# Designing a minibinder against a Streptomyces ANTAR domain-containing protein

The target is an ANTAR domain-containing protein from Streptomyces: MDSSPAAGCPQPEAERLRRENRQLRQALASHATVDQAIGVLTVLGRIWPQDGFTVLREVSPHTTTKLTQVAEHVLKHAQGVPPPDELAKELQQAVARHRAQYRTRPHRA

The starting minibinder is: MKLTKEQLELVDEGMEEAKKIVKYYGKDDPAADRESSIAFASQLELTGFSDKEQAAMTKEFYKRLEELLNQ

Predicted structure:
């Protein structure tokens, strides 16, 4: 059911449910995108998944690119589409920092 | 960059959600930062603010989130 024809005056409960549904769908999509990008970074960067998120979080403000867009560029890179030069540089530097830290000591044995 | 009152209210709302997430996982669990960050990013996708405005809101949110995680 498209909400456009009913935009005049939908029932308050129905409108709340549609808004909540849209919010939940967006949250699922955002999570999927970020998690997939973390997976790409663990393979290509040889870093742990929690470091993969940290890479995305660090790169985002340095490049004035929101988190989900950084993640999308990582996914496109896995498909052979290079990111913009500044984003690529920041991603490579962040991955390198976390790869070096990974080597210093394994987590609990 | 100056955030409008509306934008600051949304950052405040994001921080209220982040506090719940941090309480659930604990400050030392990496999930606290990750889930709080994704939740705010997801909320921003539903706004009509420009990319520049969203980046500024994100910067303010990360500043507050870092303060919360280091309390």
């Amino acid at each position: 059911m498209d909400s456009s024809p009913a935009a005049g005056c939908p029932q308050p409960e129905a409108e709340r449910l549609r808004r909540e549904n849209r919010q939940l769908r967006q949250a699922l999509a955002s999570h999927a995108t970020v998690d997939q990008a973390i997976g790409v970074l663990t393979v290509l960067g040889r870093i742990w998944p929690q470091d993969g998120f940290t890479v995305l979080r660090e790169v985002s403000p340095h490049t004035t690119t929101k988190l989900t867009q950084v993640a999308e560029h990582v996914l496109k890179h896995a498909q052979g589409v290079p990111p913009p030069d500044e984003l690529a540089k920041e991603l490579q530097q962040a991955v390198a920092r976390h790869r070096a830290q990974y080597r210093t000591r394994p987590h609990r044995a | 960059m100056k955030l409008t009152k509306e934008q600051l209210e949304l950052v405040d709302e994001g921080m209220e959600e982040a506090k719940k997430i941090v309480k659930y996982y604990g400050k030392d669990d990496p999930a606290a930062d990750r889930e709080s960050s994704i939740a705010f990013a997801s909320q921003l996708e539903l706004t009509g603010f420009s990319d520049k405005e969203q980046a500024a809101m994100t910067k303010e949110f990360y500043k507050r989130l870092e303060e919360l995680l280091n309390q």

All the binding effects and structures described here are computed predictions, not laboratory measurements.

## The binder's second helix

The first variant combines D33->Q and S37->E, and computed binding goes down. In the starting design, binder D33 forms a salt bridge with target R57, and binder S37 rests against target F53. The variant cannot be placed reliably on the target. Losing the charge pair could be responsible, as could putting a larger, acidic side chain beside an aromatic ring.

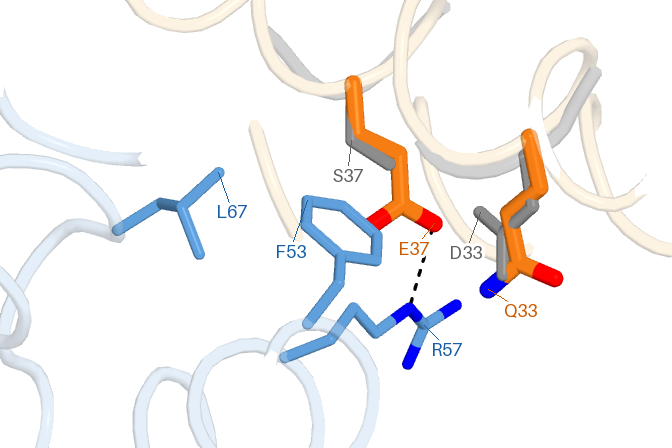
D33->Q and S37->E near target F53, R57 and L67, with old side chains in gray, new ones in orange and target residues in blue. Only one of the repeated predictions is pictured each time, with dashes for its possible hydrogen bonds; the text counts only contacts that most of the models share.

Back on the starting design, L46->V is predicted to bind more weakly. The leucine lies against target Q23 and Q26, while valine leaves the binding mode uncertain. Valine is also hydrophobic, but it is shorter and less suited to a helix, so it may not reach those glutamines.

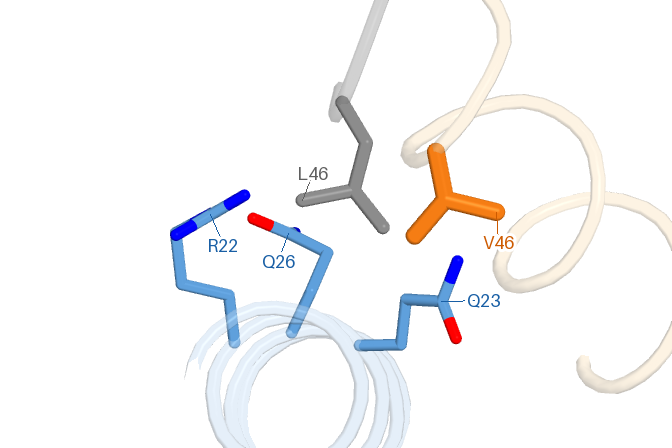
L46->V beside target R22, Q23 and Q26.

Q43->S leaves computed binding about level and is not kept. Neither side chain has a lasting contact with the target, which probably explains the indifference. Elsewhere, binder D51 gains a hydrogen bond to target Q69 and binder Y62 meets target P61, while binder P30 leaves target Q50.

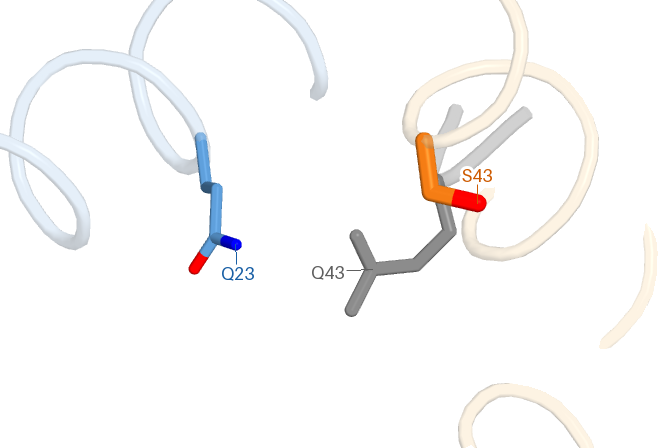
Q43->S with target Q23.

With E45->S, the modelled interaction gets weaker. The glutamate lies along target Q26, forms a salt bridge with target K66 and hydrogen-bonds to target T68. No dependable arrangement emerges with serine, which lacks the charge and probably the reach for these jobs.

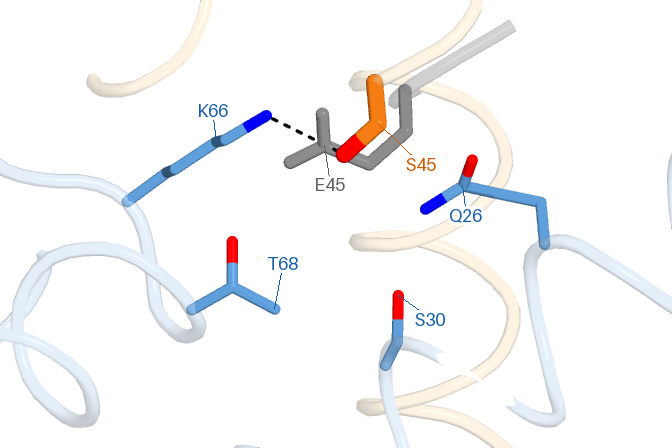
E45->S among target Q26, S30, K66 and T68.

S42->A is predicted to be tolerated, with no real gain, so the starting design remains the running best. Alanine still sits against target Q26 and A27, but cannot make serine's hydrogen bond to the A27 backbone. That bond appears to contribute little.

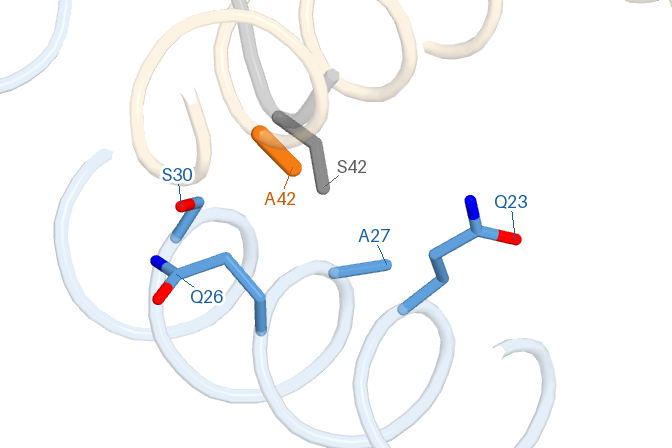
S42->A facing target Q23, Q26, A27 and S30.

## Around target F53, R57 and P61

Y62->F, in the binder's third helix, is predicted to bind much more tightly and becomes the running best. Tyrosine contacts only target R57, whereas phenylalanine also reaches target P61 and L67. Binder L46 picks up target R22 as well. The two rings differ only by a hydroxyl, which is costly to bury without a partner, so removing it likely lets the ring settle against the nonpolar proline and leucine.

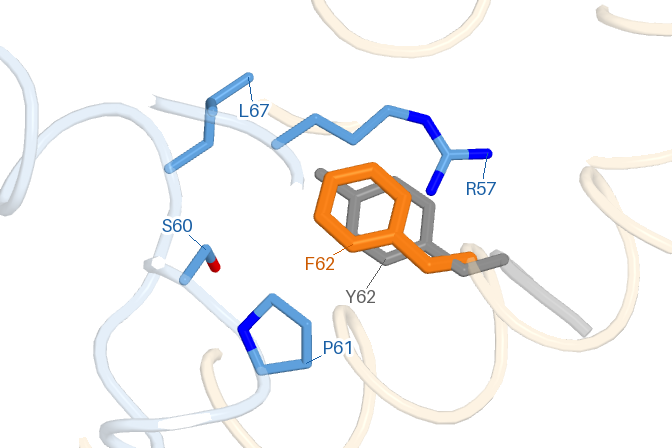
Y62->F beside target R57, S60, P61 and L67.

Adding R34->L and K59->H to that design sends computed binding sharply down. Binder position 34 still touches target F53, and position 59 still touches target P61. Elsewhere, hydrogen bonds from binder S42 to target A27 and from binder Q54 to target K66 disappear, although new contacts form with target T64 and K66. Both substitutions remove a long, positively charged side chain, and their effects cannot be separated here.

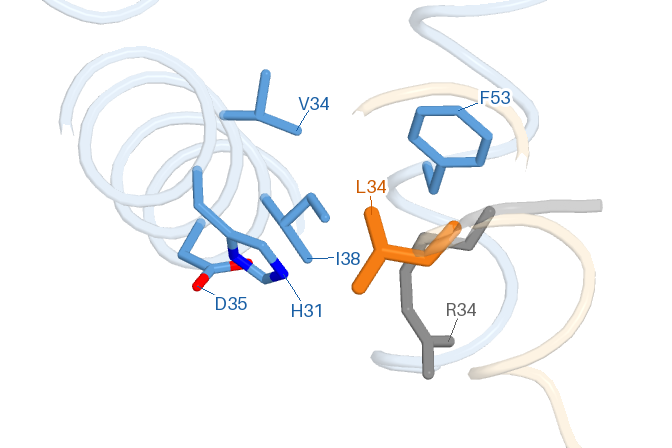
R34->L with target H31, V34, D35, I38 and F53.

## Along the target helix from Q26 to H31

S42->A, now in the F62 background, leaves the modelled interaction essentially unchanged and is not carried forward. Again, contact with target Q26 and A27 survives without the backbone hydrogen bond.

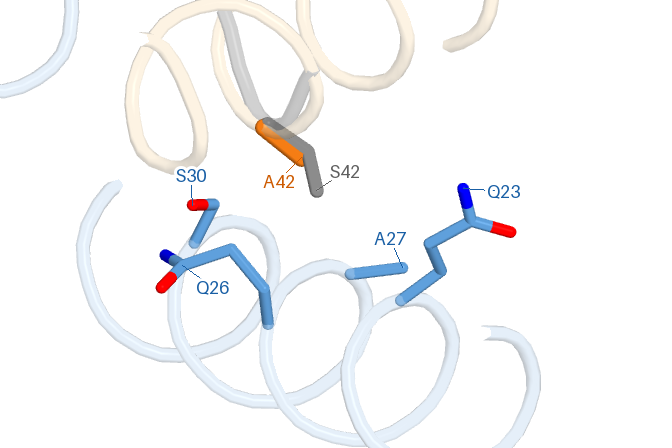
S42->A next to target Q23, Q26, A27 and S30.

At the same position, S42->E is predicted to be very damaging. Serine's close fit against target Q26 and A27 gives way to a complex with no well-defined geometry. Since alanine is tolerated, the likely problem is glutamate's bulk or charge so near the target's backbone.

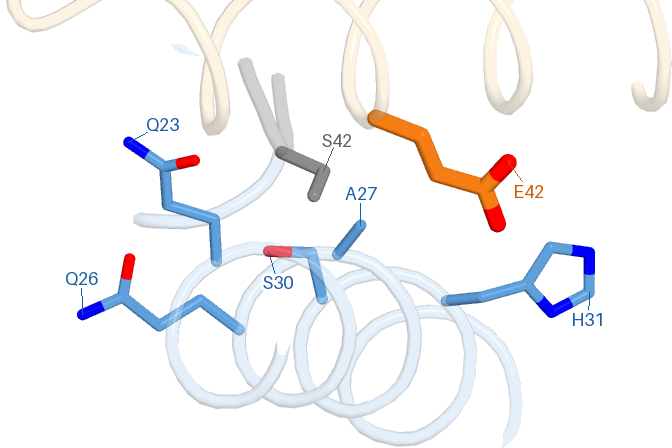
S42->E with target Q23, Q26, A27, S30 and H31.

E35->I is far inferior to the running best by the score. The binder's glutamate hydrogen-bonds to target H31, while isoleucine can only lean against it. The hydrogen bonds from binder S42 and Q54 also vanish, suggesting that the polar link to H31 helps position the wider interface.

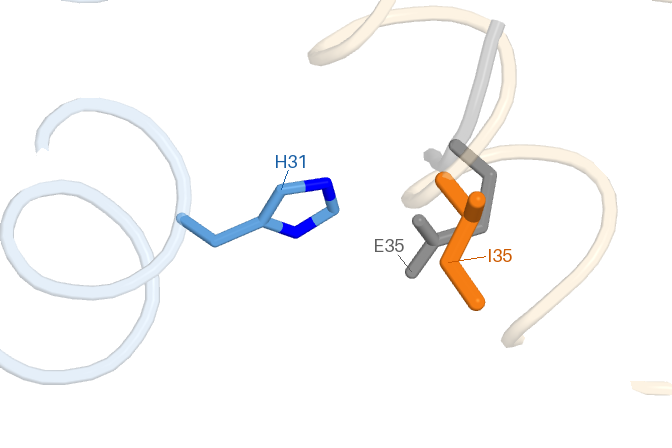
E35->I opposite target H31.

## Target P61 and the neighbouring loop

F62->E makes the modelled interaction much weaker. The ring that spans target R57, P61 and L67 is gone, and the binder no longer finds a convincing placement. An acid might look like a good partner for R57, but this patch seems to need nonpolar surface.

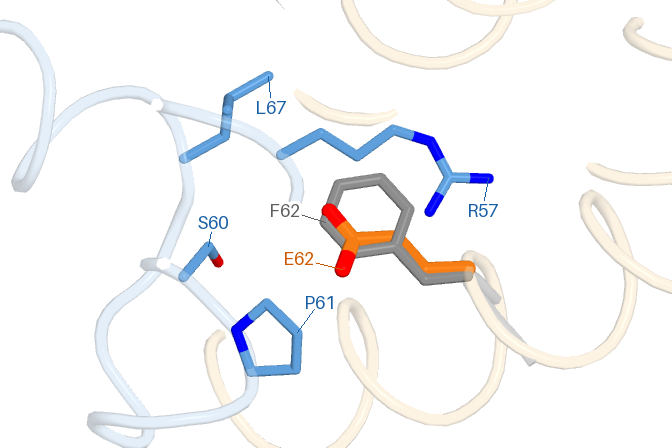
F62->E, with the variant laid onto the earlier design's pose, near target R57, S60, P61 and L67.

Computed binding falls steeply with K59->N. Both side chains touch target P61, and the only contact lost is a distant one between binder L46 and target R22. The contacts do not explain a drop this large.

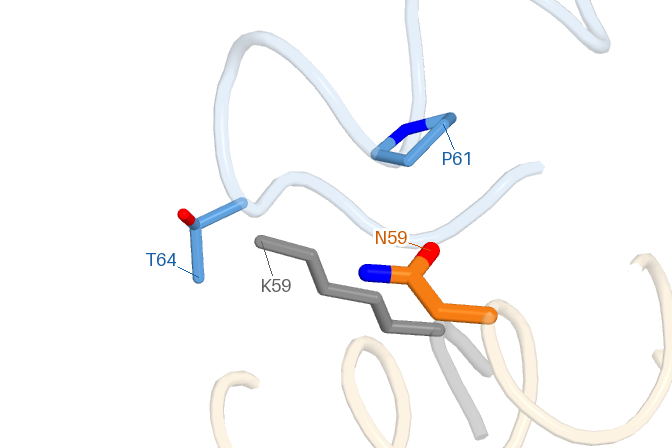
K59->N beside target P61 and T64.

Q43->K together with T58->Q is predicted to be advantageous, and both join F62 in the running best. Binder position 43 still has no steady partner. At position 58, threonine only grazes target S60, K66 and L67, while the longer glutamine lies against K66 and L67 and hydrogen-bonds to the L67 backbone. Meanwhile, binder P30 and A41 lose contact with target Q50 and L67, respectively. Q58 is the more plausible source of the gain, although it is not tested alone.

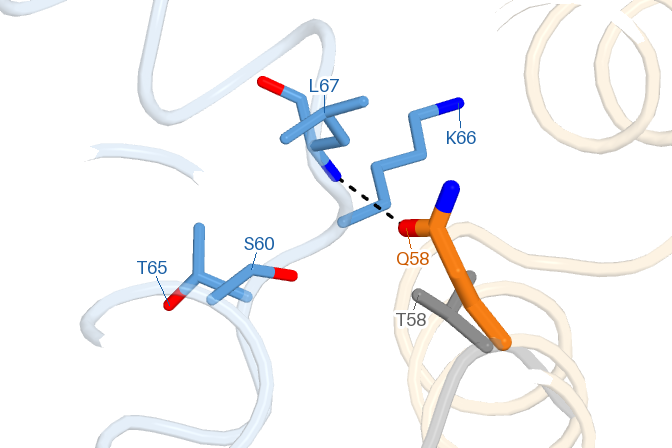
T58->Q with target S60, T65, K66 and L67.

## Contacts with target Q26 and the stretch from R57 to T68

The variant carrying E45->R and L46->R is predicted to bind far more weakly than the new running best. Binder R46 keeps the contacts with target Q23 and Q26. Binder R45 finds a salt bridge to target E72 but gives up target Q26, K66 and T68, and binder F62 slips away from target P61. Charge reversal beside K66 is a likely contributor, though either substitution could hurt.

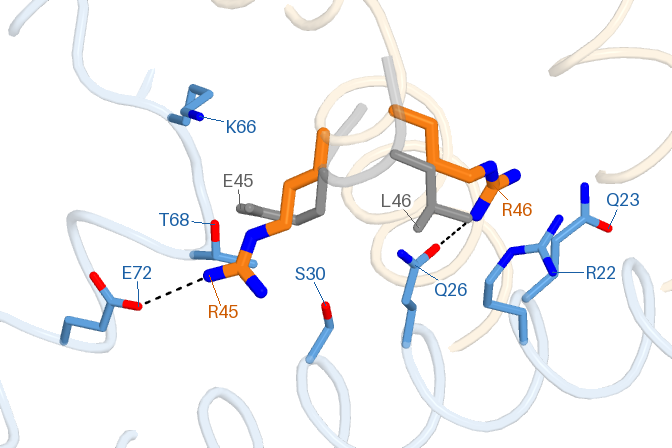
E45->R and L46->R among target Q23, Q26, K66, T68 and E72.

The reversion F62->Y lowers computed binding. Tyrosine keeps target R57 but loses target P61 and L67, even as binder A41 regains L67. This mirrors the earlier result and supports the idea that the hydroxyl keeps the ring from seating fully.

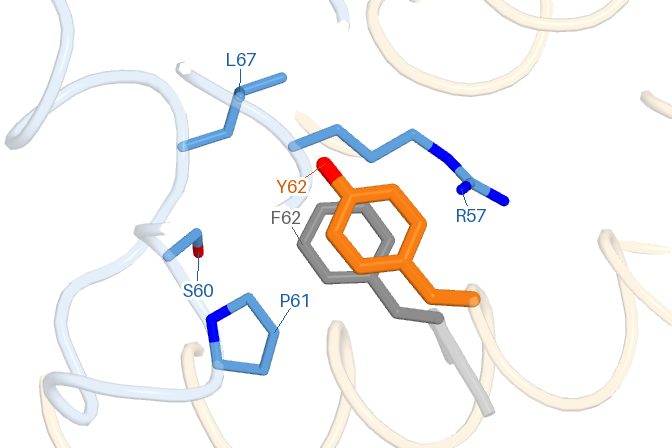
F62->Y near target R57, S60, P61 and L67.

A55->G with E66->G comes out about equal by the score, and the running best stays as it is. Binder A55 nestles against target T64, T65 and K66, and binder E66 forms a salt bridge with target R57. The glycines only brush those partners. The original contacts may be dispensable, or their loss may be offset by new ones, including a salt bridge from binder R34 to target D35 and contact between binder F62 and target S60.

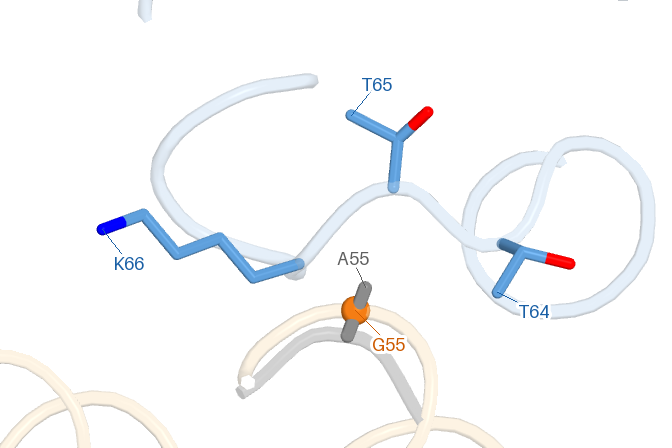
A55->G beside target T64, T65 and K66.

Combining Q58->Y and K59->L weakens the modelled interaction greatly. In the running best, binder Q58 and K59 hydrogen-bond to the backbone of target L67 and P61, respectively. The variant has no trustworthy bound structure. Tyrosine may be too bulky beside the loop, and leucine's side chain cannot donate a hydrogen bond, but neither effect is isolated.

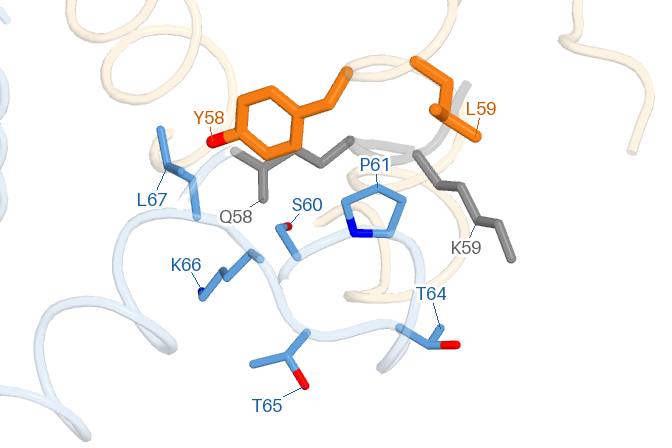
Q58->Y and K59->L with target S60, P61, T64, T65, K66 and L67.

With L46->S, computed binding goes down. Leucine's contacts with target Q23 and Q26 are lost, and serine makes no consistent replacement. As with valine, the side chain seems too short.

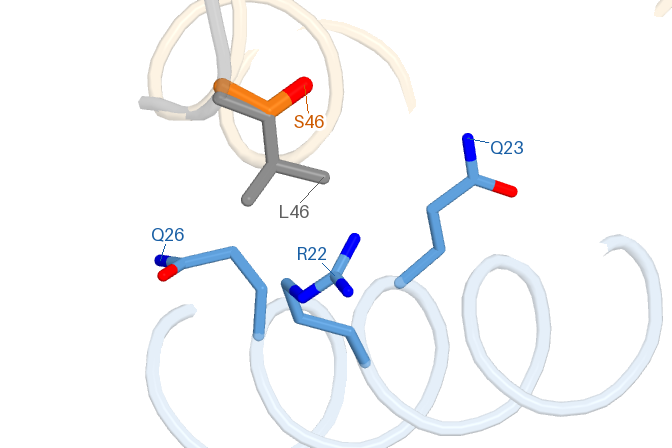
L46->S near target R22, Q23 and Q26.

## The whole interface

The best design overall carries Q43->K, T58->Q and Y62->F, and is predicted to bind much more tightly than the start, in a confidently modelled complex.

Its sequence is: MKLTKEQLELVDEGMEEAKKIVKYYGKDDPAADRESSIAFASKLELTGFSDKEQAAMQKEFFKRLEELLNQ

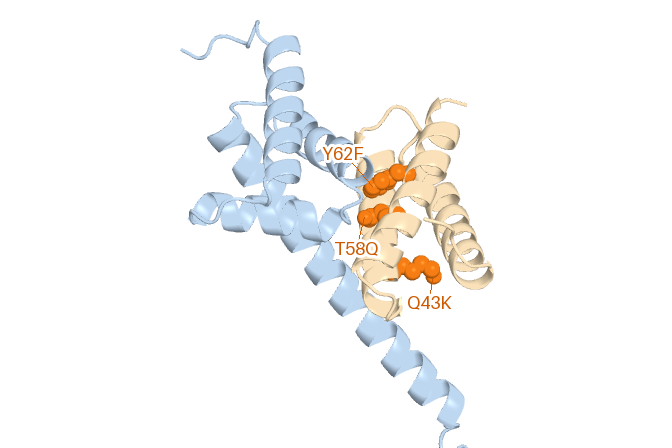
The final complex, with the target in pale blue, the binder in pale orange and the side chains that differ from the start as orange spheres.

On the binder's third helix, the predictions favor phenylalanine at 62 to cover target R57, P61 and L67, and they disfavor tyrosine or glutamate there. They also favor lysine at 59 and probably glutamine at 58, both long side chains able to donate hydrogen bonds to the target's backbone.

On the second helix, they favor glutamate at 35 for target H31, glutamate at 45 for target K66 and T68, a small serine or alanine at 42, and leucine at 46 to reach target Q23 and Q26. Binder D33, R34 and S37, which face target R57 and F53, look worth keeping, though that evidence comes only from paired substitutions. Binder position 43 appears permissive, and positions 55 and 66 tolerate glycine together.

The predictions argue against shortening binder residue 46, putting a large acidic group at 42, or giving up the acids at 35 and 45.